Scientist: How does an antibody cover a mostly helical surface where oily side chains lie among acidic and basic ones? Burying the first kind is generally favorable, but taking water away from a charge has a cost. The target is a Pseudomonadota response regulator containing a CheY-like receiver domain and an AraC-type DNA-binding domain, and this sequence may cover just one domain: MASPLLLIVDDSKMARMMIAHIVRDLRPDWRLAEAANGAEALTMLEQEPPSLVSMDINMPGMSGLEVAGRIRLHYPEIRIVLCTANIQDAVRKTAEKAGVKFVAKPITPASVARMVALFEE

The starting antibody Fv is: VH: QVQLQESGPGLVKPSETLSLTCTVSGFTVSKEIWHWVRQAPGKGLEWLGVILLNGETFYNTPFTSRLTISVDTSKNQFSLKLSSVTAADTAVYYCARDLLVYFSHWGQGTLVTVSS VL: EIVLTQSPDFQSVTPKEKVTITCRASQSGGLIIHWYQQKPDQSPKLLIKHNSVLQSGIPSRFSGSGSGTDFTLTINSLEAEDAATYYCQQSSNLNVTFGQGTKLEIK

Predicted complex (target, then binder):
Amino acid sequence: MASPLLLIVDDSKMARMMIAHIVRDLRPDWRLAEAANGAEALTMLEQEPPSLVSMDINMPGMSGLEVAGRIRLHYPEIRIVLCTANIQDAVRKTAEKAGVKFVAKPITPASVARMVALFEE
Amino acid sequence: QVQLQESGPGLVKPSETLSLTCTVSGFTVSKEIWHWVRQAPGKGLEWLGVILLNGETFYNTPFTSRLTISVDTSKNQFSLKLSSVTAADTAVYYCARDLLVYFSHWGQGTLVTVSS
Amino acid sequence: EIVLTQSPDFQSVTPKEKVTITCRASQSGGLIIHWYQQKPDQSPKLLIKHNSVLQSGIPSRFSGSGSGTDFTLTINSLEAEDAATYYCQQSSNLNVTFGQGTKLEIK
Repeated sequence: MASPLLLIVDDSKMARMMIAHIVRDLRPDWRLAEAANGAEALTMLEQEPPSLVSMDINMPGMSGLEVAGRIRLHYPEIRIVLCTANIQDAVRKTAEKAGVKFVAKPITPASVARMVALFEE
Repeated sequence: QVQLQESGPGLVKPSETLSLTCTVSGFTVSKEIWHWVRQAPGKGLEWLGVILLNGETFYNTPFTSRLTISVDTSKNQFSLKLSSVTAADTAVYYCARDLLVYFSHWGQGTLVTVSS
Repeated sequence: EIVLTQSPDFQSVTPKEKVTITCRASQSGGLIIHWYQQKPDQSPKLLIKHNSVLQSGIPSRFSGSGSGTDFTLTINSLEAEDAATYYCQQSSNLNVTFGQGTKLEIK
């Protein structure tokens, strides 16, 4: 069994660094990659598809909901957790909520631990 | 090396069904997402429809009542049927492979003329 | 449906000039645009994917940019072999649309 690859997608470098740091503490065997936006994330999926994706819902350009939908279309096995300020609002706005999970912002050790738990369900 | 090749009759009579097959090599047909696109002589590209990994199809609105896209895994092919054709359906027809919502591979195209 | 409108429809160009082709979307929503080149009697060829990523094997004189509703393809020093028709494409929500095309001819 290969170690999971987690792709962290967020336009904030600080947010990506925080998620990466906490995930390394919780799952030191996971490989990590980063993308600053949806187009970069899709490009990286062409090169090496991750098994796990952490995605900020609000990004300039393509929203995390739209990127997650495209990923699910081509890679239904990839597990996606979206980071959102309002989980209820995000669930209401998505037609593709099956197979996509949500974690509340802000990014904290507790919220990242919840994200990891969701990836492992 | 990936290759897509369209085949089928080059001439179809009005009111009949246009039927084309795309033969795929280099990929397993059931593990990719496939589209049909056409181009009338001297005109732009027009998307016809898609078949997804789960076999679900989505068609461009003008074609929803006439278009069928299907996959034959035993022959590693996918196909297009367009019913009730008119002269307006005369075009070069392309099959194409979808990779993260762009067309990474195109067939050479085949001209289908609808004429009496 | 998202309509992509390219500008110009046609341009006669001199070699070594910089050429800019625009693609404007009828509505915003985080669009990702791809660009294709088509020479007479040939199938389309991918140039730029994901707004700005150059496809392998495409000369570096081609570049793409833009976001929101406004996107551009730039040919930084036109060569004679670049005479072709160019299309932008998007595929939001499984609805694929192409721009109407921009034809470039050499003067």

Colleague: The structures and all effects on binding are a model's predictions, with no experiment behind them. HC and LC mark the antibody's heavy and light chains, and residues without a chain label belong to the target. Numbering runs sequentially along each chain, without an antibody scheme.

At the start, HC I33 lies against L73 and H74, HC L100 against L42, E46, H74 and Y75, and LC I32 against A39 and M62. HC Y102, LC K49 and LC H50 surround E46. Each design is compared with the baseline, the best so far, and its substitutions carry forward only if it ranks higher.

Scientist: What happens with three HC substitutions, L to F at position 52, D to E at position 98 and Y to S at position 102?

Colleague: The design ranks lower. Originally HC L52 touches L73, HC D98 hydrogen-bonds to H74 and HC Y102 hydrogen-bonds to E46. The model cannot place the variant reliably, so there are no new contacts to show which substitution is responsible.

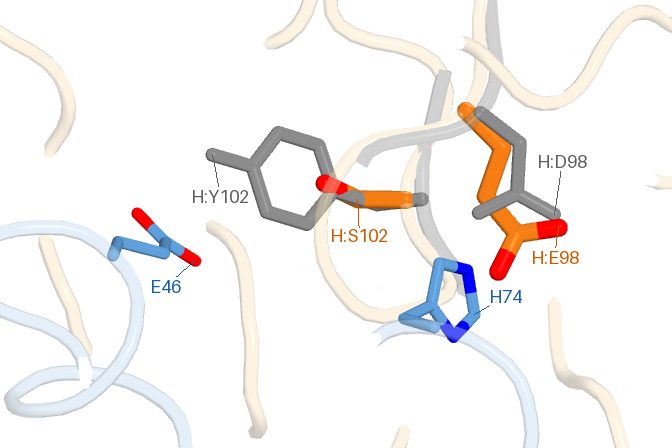
HC D to E at position 98 and Y to S at position 102 are overlaid on the baseline pose near E46 and H74, with old side chains gray, new ones orange and target residues blue. Dashes in these pictures mark polar contacts in a single prediction; the text follows the consensus of the predictions, so the two can differ.

Scientist: And HC D to E at position 98 alone?

Colleague: Predicted affinity increases greatly, and this becomes the baseline. The glutamate keeps the hydrogen bond to H74, rests against that residue and adds a salt bridge with R70. Its extra methylene probably brings the negative charge within reach of the arginine. Hydrogen bonds also appear from LC S91 to R70 and from the LC N93 backbone to E66.

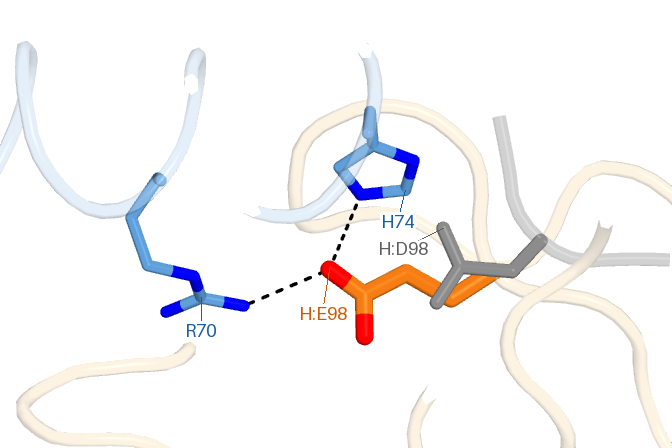
HC D to E at position 98 is shown with R70 and H74.

Scientist: What about HC E to L at position 98, with LC K to R at position 49 and V to N at position 53?

Colleague: The predicted effect is negative. Leucine only grazes R70 and H74, giving up the glutamate's salt bridge and hydrogen bond. LC R49 preserves the pairing with E46, and LC N53 trades packing against T43 for a hydrogen bond. The missing acid is the likeliest cause, though it is not isolated here.

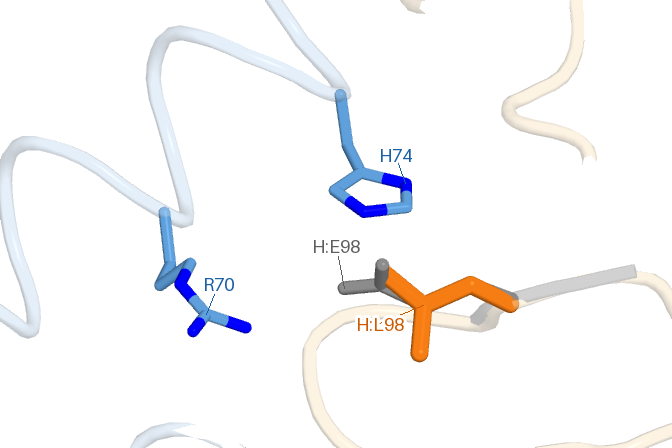
HC E to L at position 98 appears beside R70 and H74.

Scientist: How does HC V to F at position 101 fare?

Colleague: It is less likely to bind, by the model. Valine touches R70, while phenylalanine also reaches L42, M62, E66 and V67. However, amid other shifts, HC E98 loses its hold on H74 and HC L99 moves from E46 to H74. The contacts do not clearly explain the drop, but covering more surface is evidently no guarantee.

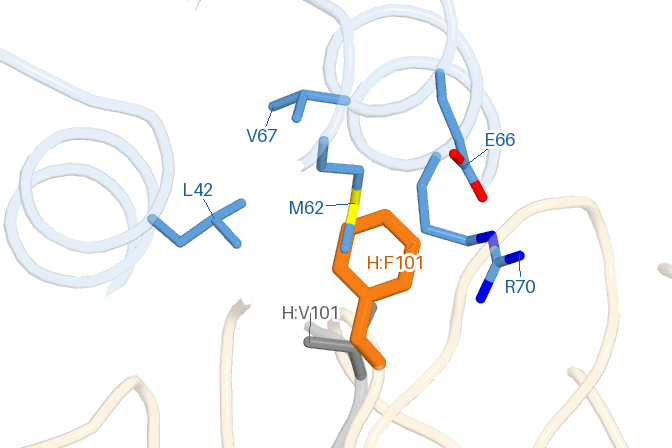
HC V to F at position 101 is drawn among L42, M62, E66, V67 and R70.

Scientist: And LC S to Q at position 91?

Colleague: That ranks lower. Both side chains hydrogen-bond to R70, so the longer one gains no partner, and LC K49 loses its packing against E46. Glutamine may pay more to hold its flexible chain still for the same bond.

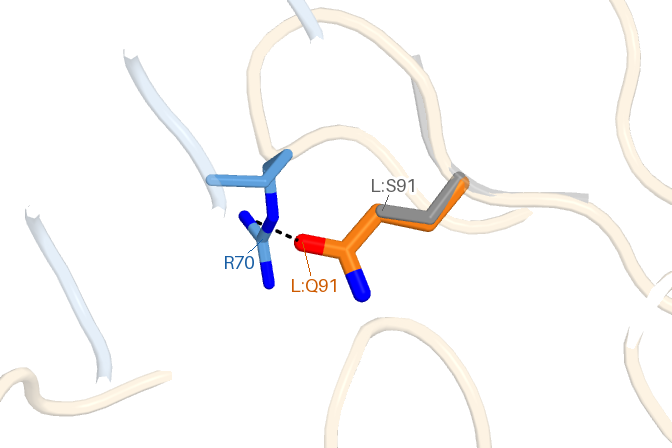
LC S to Q at position 91 is shown with R70.

Scientist: Suppose the LC takes S to W at position 91, N to Y at position 93 and L to Y at position 94.

Colleague: Predicted affinity decreases sharply. In the baseline, this loop hydrogen-bonds to R70 and E66, with LC L94 just brushing R70 and L73. The variant has no dependable docked structure. Three large rings may crowd the loop, but none can be blamed individually.

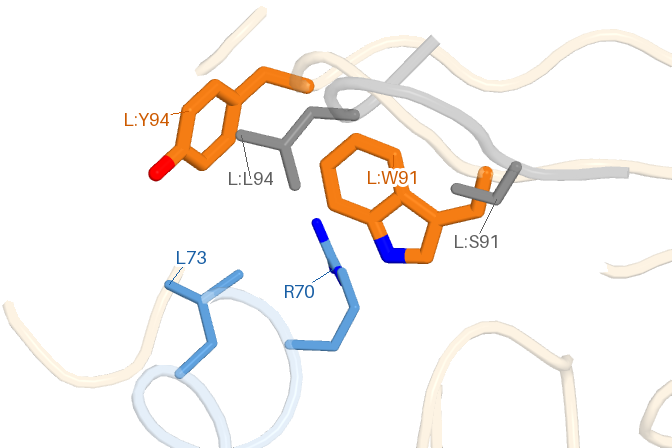
LC L to Y at position 94 and S to W at position 91 appear with R70 and L73.

Scientist: What does HC E to Y at position 98 do?

Colleague: Its predicted effect is strongly negative. Tyrosine hydrogen-bonds to R70, and there is a backbone hydrogen bond with H74, but the salt bridge is gone. HC L100 also loses contact with E46 and Y75. A bulky, neutral hydrogen-bonding group seems a poor replacement for a well-placed charge.

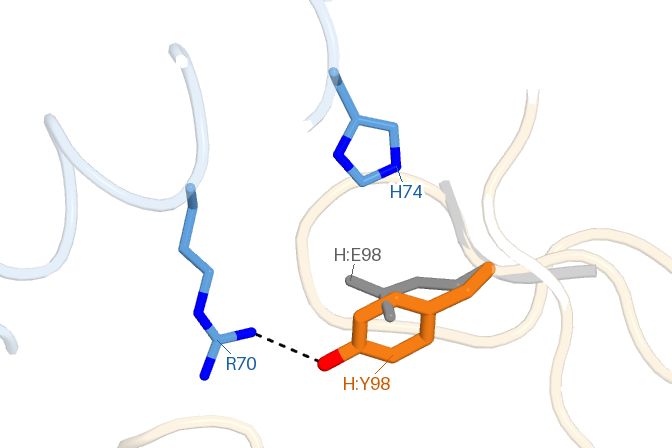
HC E to Y at position 98 is drawn beside R70 and H74.

Scientist: How about HC L to F at position 53 and Y to V at position 102, plus LC K to R at position 49?

Colleague: This design ranks far lower. Beforehand, HC L53 scarcely reaches L73 and H74, while HC Y102 and LC K49 both engage E46. Valine cannot supply the tyrosine's hydrogen bond, which may matter, but the model finds no convincing arrangement to check that against.

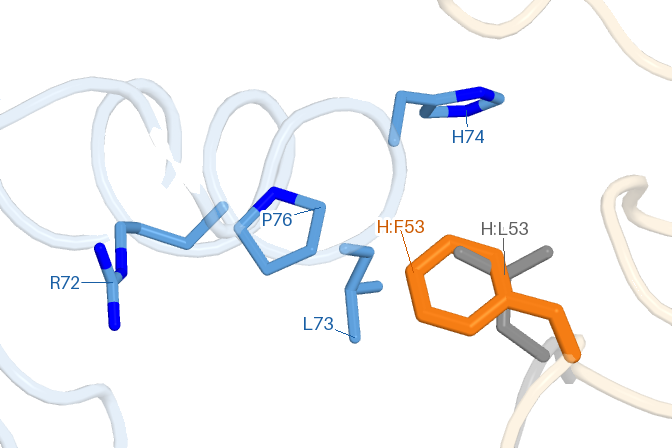
HC L to F at position 53 is overlaid on the baseline pose near R72, L73, H74 and P76.

Scientist: And LC I to W at position 32?

Colleague: By the model, it is less likely to bind. Tryptophan retains the contacts with A39 and M62 and adds G38 and L42. Meanwhile HC L100 loses its packing against E46 and Y75, as does LC K49 against E46. The larger ring appears to make room for itself at its neighbors' expense.

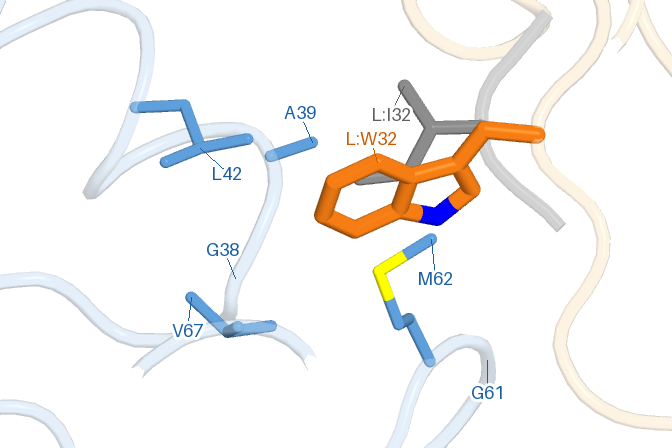
LC I to W at position 32 is shown among G38, A39, L42, G61, M62 and V67.

Scientist: What comes of HC L to Y at position 99, with LC V to S at position 53 and S to R at position 91?

Colleague: Predicted affinity decreases. HC Y99 keeps the contact with E46, adds H74 and hydrogen-bonds to Y75. But LC S53 hardly reaches T43, HC E98 lets go of H74, and LC R91 puts a positive charge beside R70 where serine offers a hydrogen bond. Repulsion plausibly contributes.

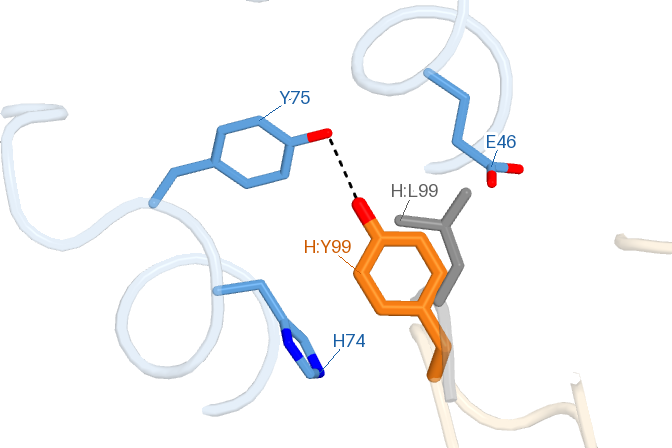
HC L to Y at position 99 appears with E46, H74 and Y75.

Scientist: What about HC E to S at position 98?

Colleague: It ranks much lower, and its placement on the target is uncertain. Serine is short and neutral, so it cannot reproduce the salt bridge with R70. Taken with aspartate, leucine and tyrosine, it suggests that this position needs both charge and reach.

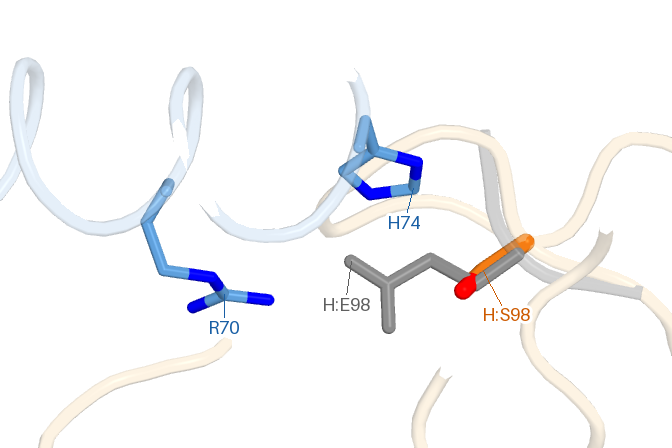
HC E to S at position 98 is overlaid on the baseline pose beside R70 and H74.

Scientist: And HC Y to N at position 102?

Colleague: The model makes it far less likely to bind. Tyrosine both lies against E46 and hydrogen-bonds to it, whereas the variant yields no trustworthy complex. Asparagine can form hydrogen bonds too, so the ring's length and surface probably matter. That fits the designs carrying serine or valine here.

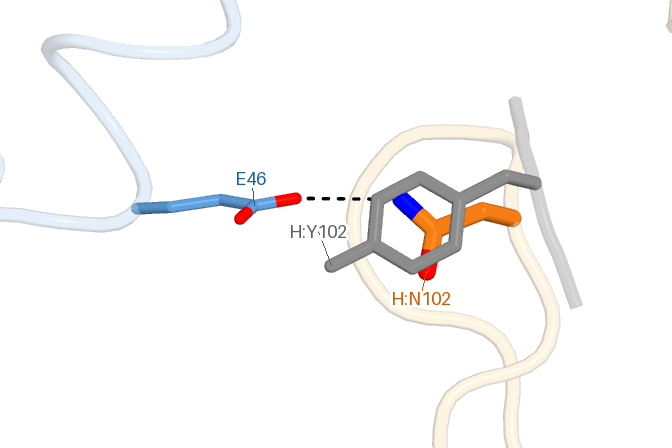
HC Y to N at position 102 is drawn with E46.

Scientist: How does HC I to N at position 33 turn out?

Colleague: There is a large decrease in predicted affinity. Isoleucine's packing against L73 and H74 gives way to a hydrogen bond with H74, while HC E98 loses its own bond and packing there. This spot seems to need a nonpolar surface, and asparagine may also compete with the glutamate for the histidine.

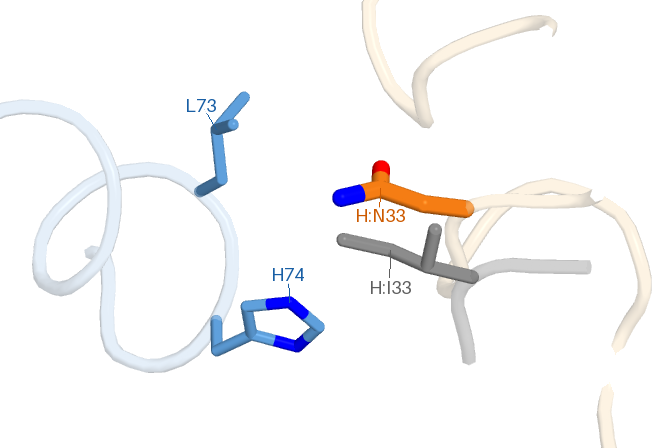
HC I to N at position 33 is shown beside L73 and H74.

Scientist: What if HC V to F at position 101 comes with LC S to N at position 91 and L to F at position 94?

Colleague: The predicted effect is positive, and all three enter the baseline. HC F101 spreads from R70 onto L42, M62 and E66. LC F94 settles against R70 and L73, which leucine only skims, while LC N91 makes glancing contacts in place of serine's hydrogen bond. HC E56 gains a salt bridge with K97 and HC L100 reaches I71, although HC E98 loses H74.

Since HC F101 alone ranks lower, the LC changes either accommodate it or outweigh its cost. Their separate contributions are unknown.

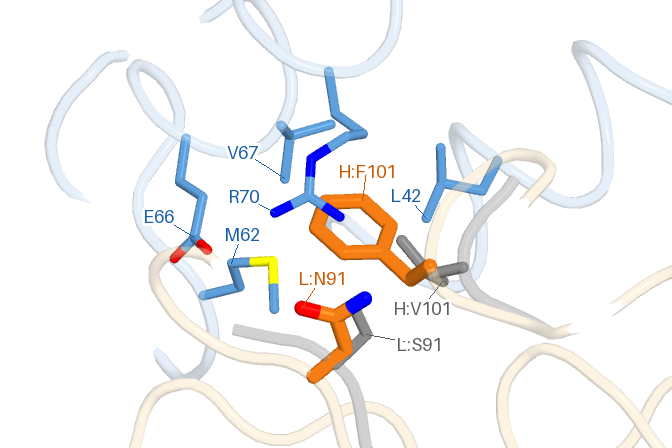
HC V to F at position 101 and LC S to N at position 91 appear with L42, M62, E66, V67 and R70.

Scientist: Then HC F to H at position 101, with LC K to Y at position 49 and F to W at position 94?

Colleague: That ranks far below the baseline. It removes the LC K49 charge that pairs with E46 and alters both phenyl rings flanking R70, making one more polar and the other larger. With no reliable bound structure, the cause stays open.

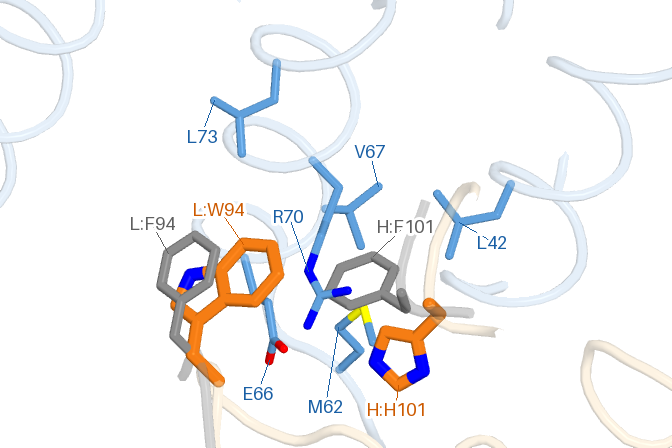
HC F to H at position 101 and LC F to W at position 94 are drawn with L42, M62, E66, V67, R70 and L73.

Scientist: What about HC E to D at position 56 and F to T at position 101, with LC N to S at position 91?

Colleague: The predicted effect is negative. LC S91 restores a hydrogen bond to R70, but the shorter HC D56 no longer pairs with K97, and HC T101 touches only R70. Lost reach at either HC position could account for the result.

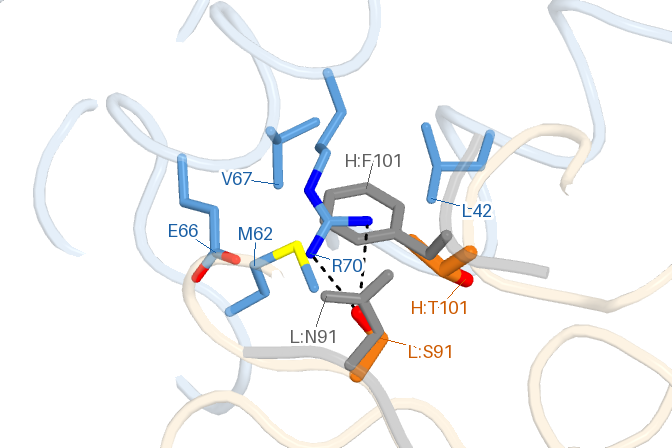
HC F to T at position 101 and LC N to S at position 91 are shown with L42, M62, E66, V67 and R70.

Scientist: And LC V to T at position 53?

Colleague: Predicted affinity increases, so the substitution is kept. Threonine has nearly valine's shape, with a hydroxyl replacing a methyl. It stays against T43 and adds a hydrogen bond to it, while LC H50 gains contact with A39. Combining packing and bonding probably helps, since neither asparagine nor serine manages both in the mixed designs.

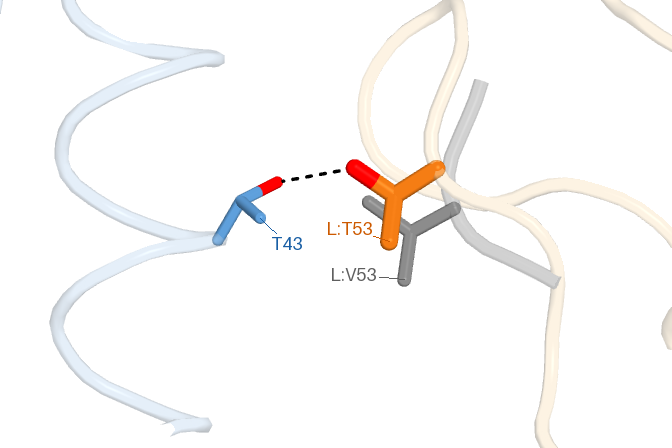
LC V to T at position 53 appears beside T43.

Scientist: Which design is best overall?

Colleague: That one, which ranks far above the start and has a confidently predicted interface. It carries HC D to E at position 98 and V to F at position 101, plus LC V to T at position 53, S to N at position 91 and L to F at position 94. Its sequence is: VH: QVQLQESGPGLVKPSETLSLTCTVSGFTVSKEIWHWVRQAPGKGLEWLGVILLNGETFYNTPFTSRLTISVDTSKNQFSLKLSSVTAADTAVYYCARELLFYFSHWGQGTLVTVSS VL: EIVLTQSPDFQSVTPKEKVTITCRASQSGGLIIHWYQQKPDQSPKLLIKHNSTLQSGIPSRFSGSGSGTDFTLTINSLEAEDAATYYCQQNSNFNVTFGQGTKLEIK

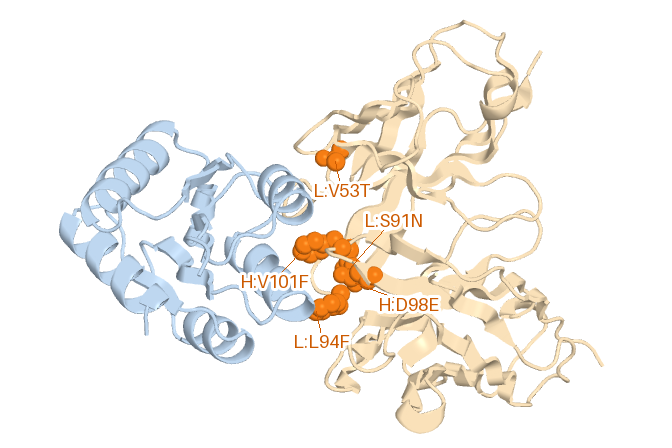
The whole final complex shows the target in pale blue and the binder in pale orange, with side chains that differ from the start as orange spheres.

Scientist: So what does this target want from a binder?

Colleague: The predictions favor well-placed partners for its charges. The clearest are glutamate at HC 98 for R70 and tyrosine at HC 102 for E46. LC K49 and LC H50 also engage E46, HC E56 pairs with K97, and in the final complex LC N91 hydrogen-bonds to R70.

Around these, they favor nonpolar packing: HC I33 against L73 and H74, HC L100 across L42, I71 and Y75, and a moderately sized LC I32 against A39 and M62. Phenylalanines at HC 101 and LC 94 are favored as a set with LC N91, and threonine at LC 53 suits T43.

They argue against a short or neutral residue at HC 98, a small one at HC 102, asparagine at HC 33 and tryptophan at LC 32. Long or bulky side chains at LC 91 also look unfavorable, as does a positive charge there, though that evidence comes mostly from combined substitutions. A new contact has to be weighed against the ones it displaces.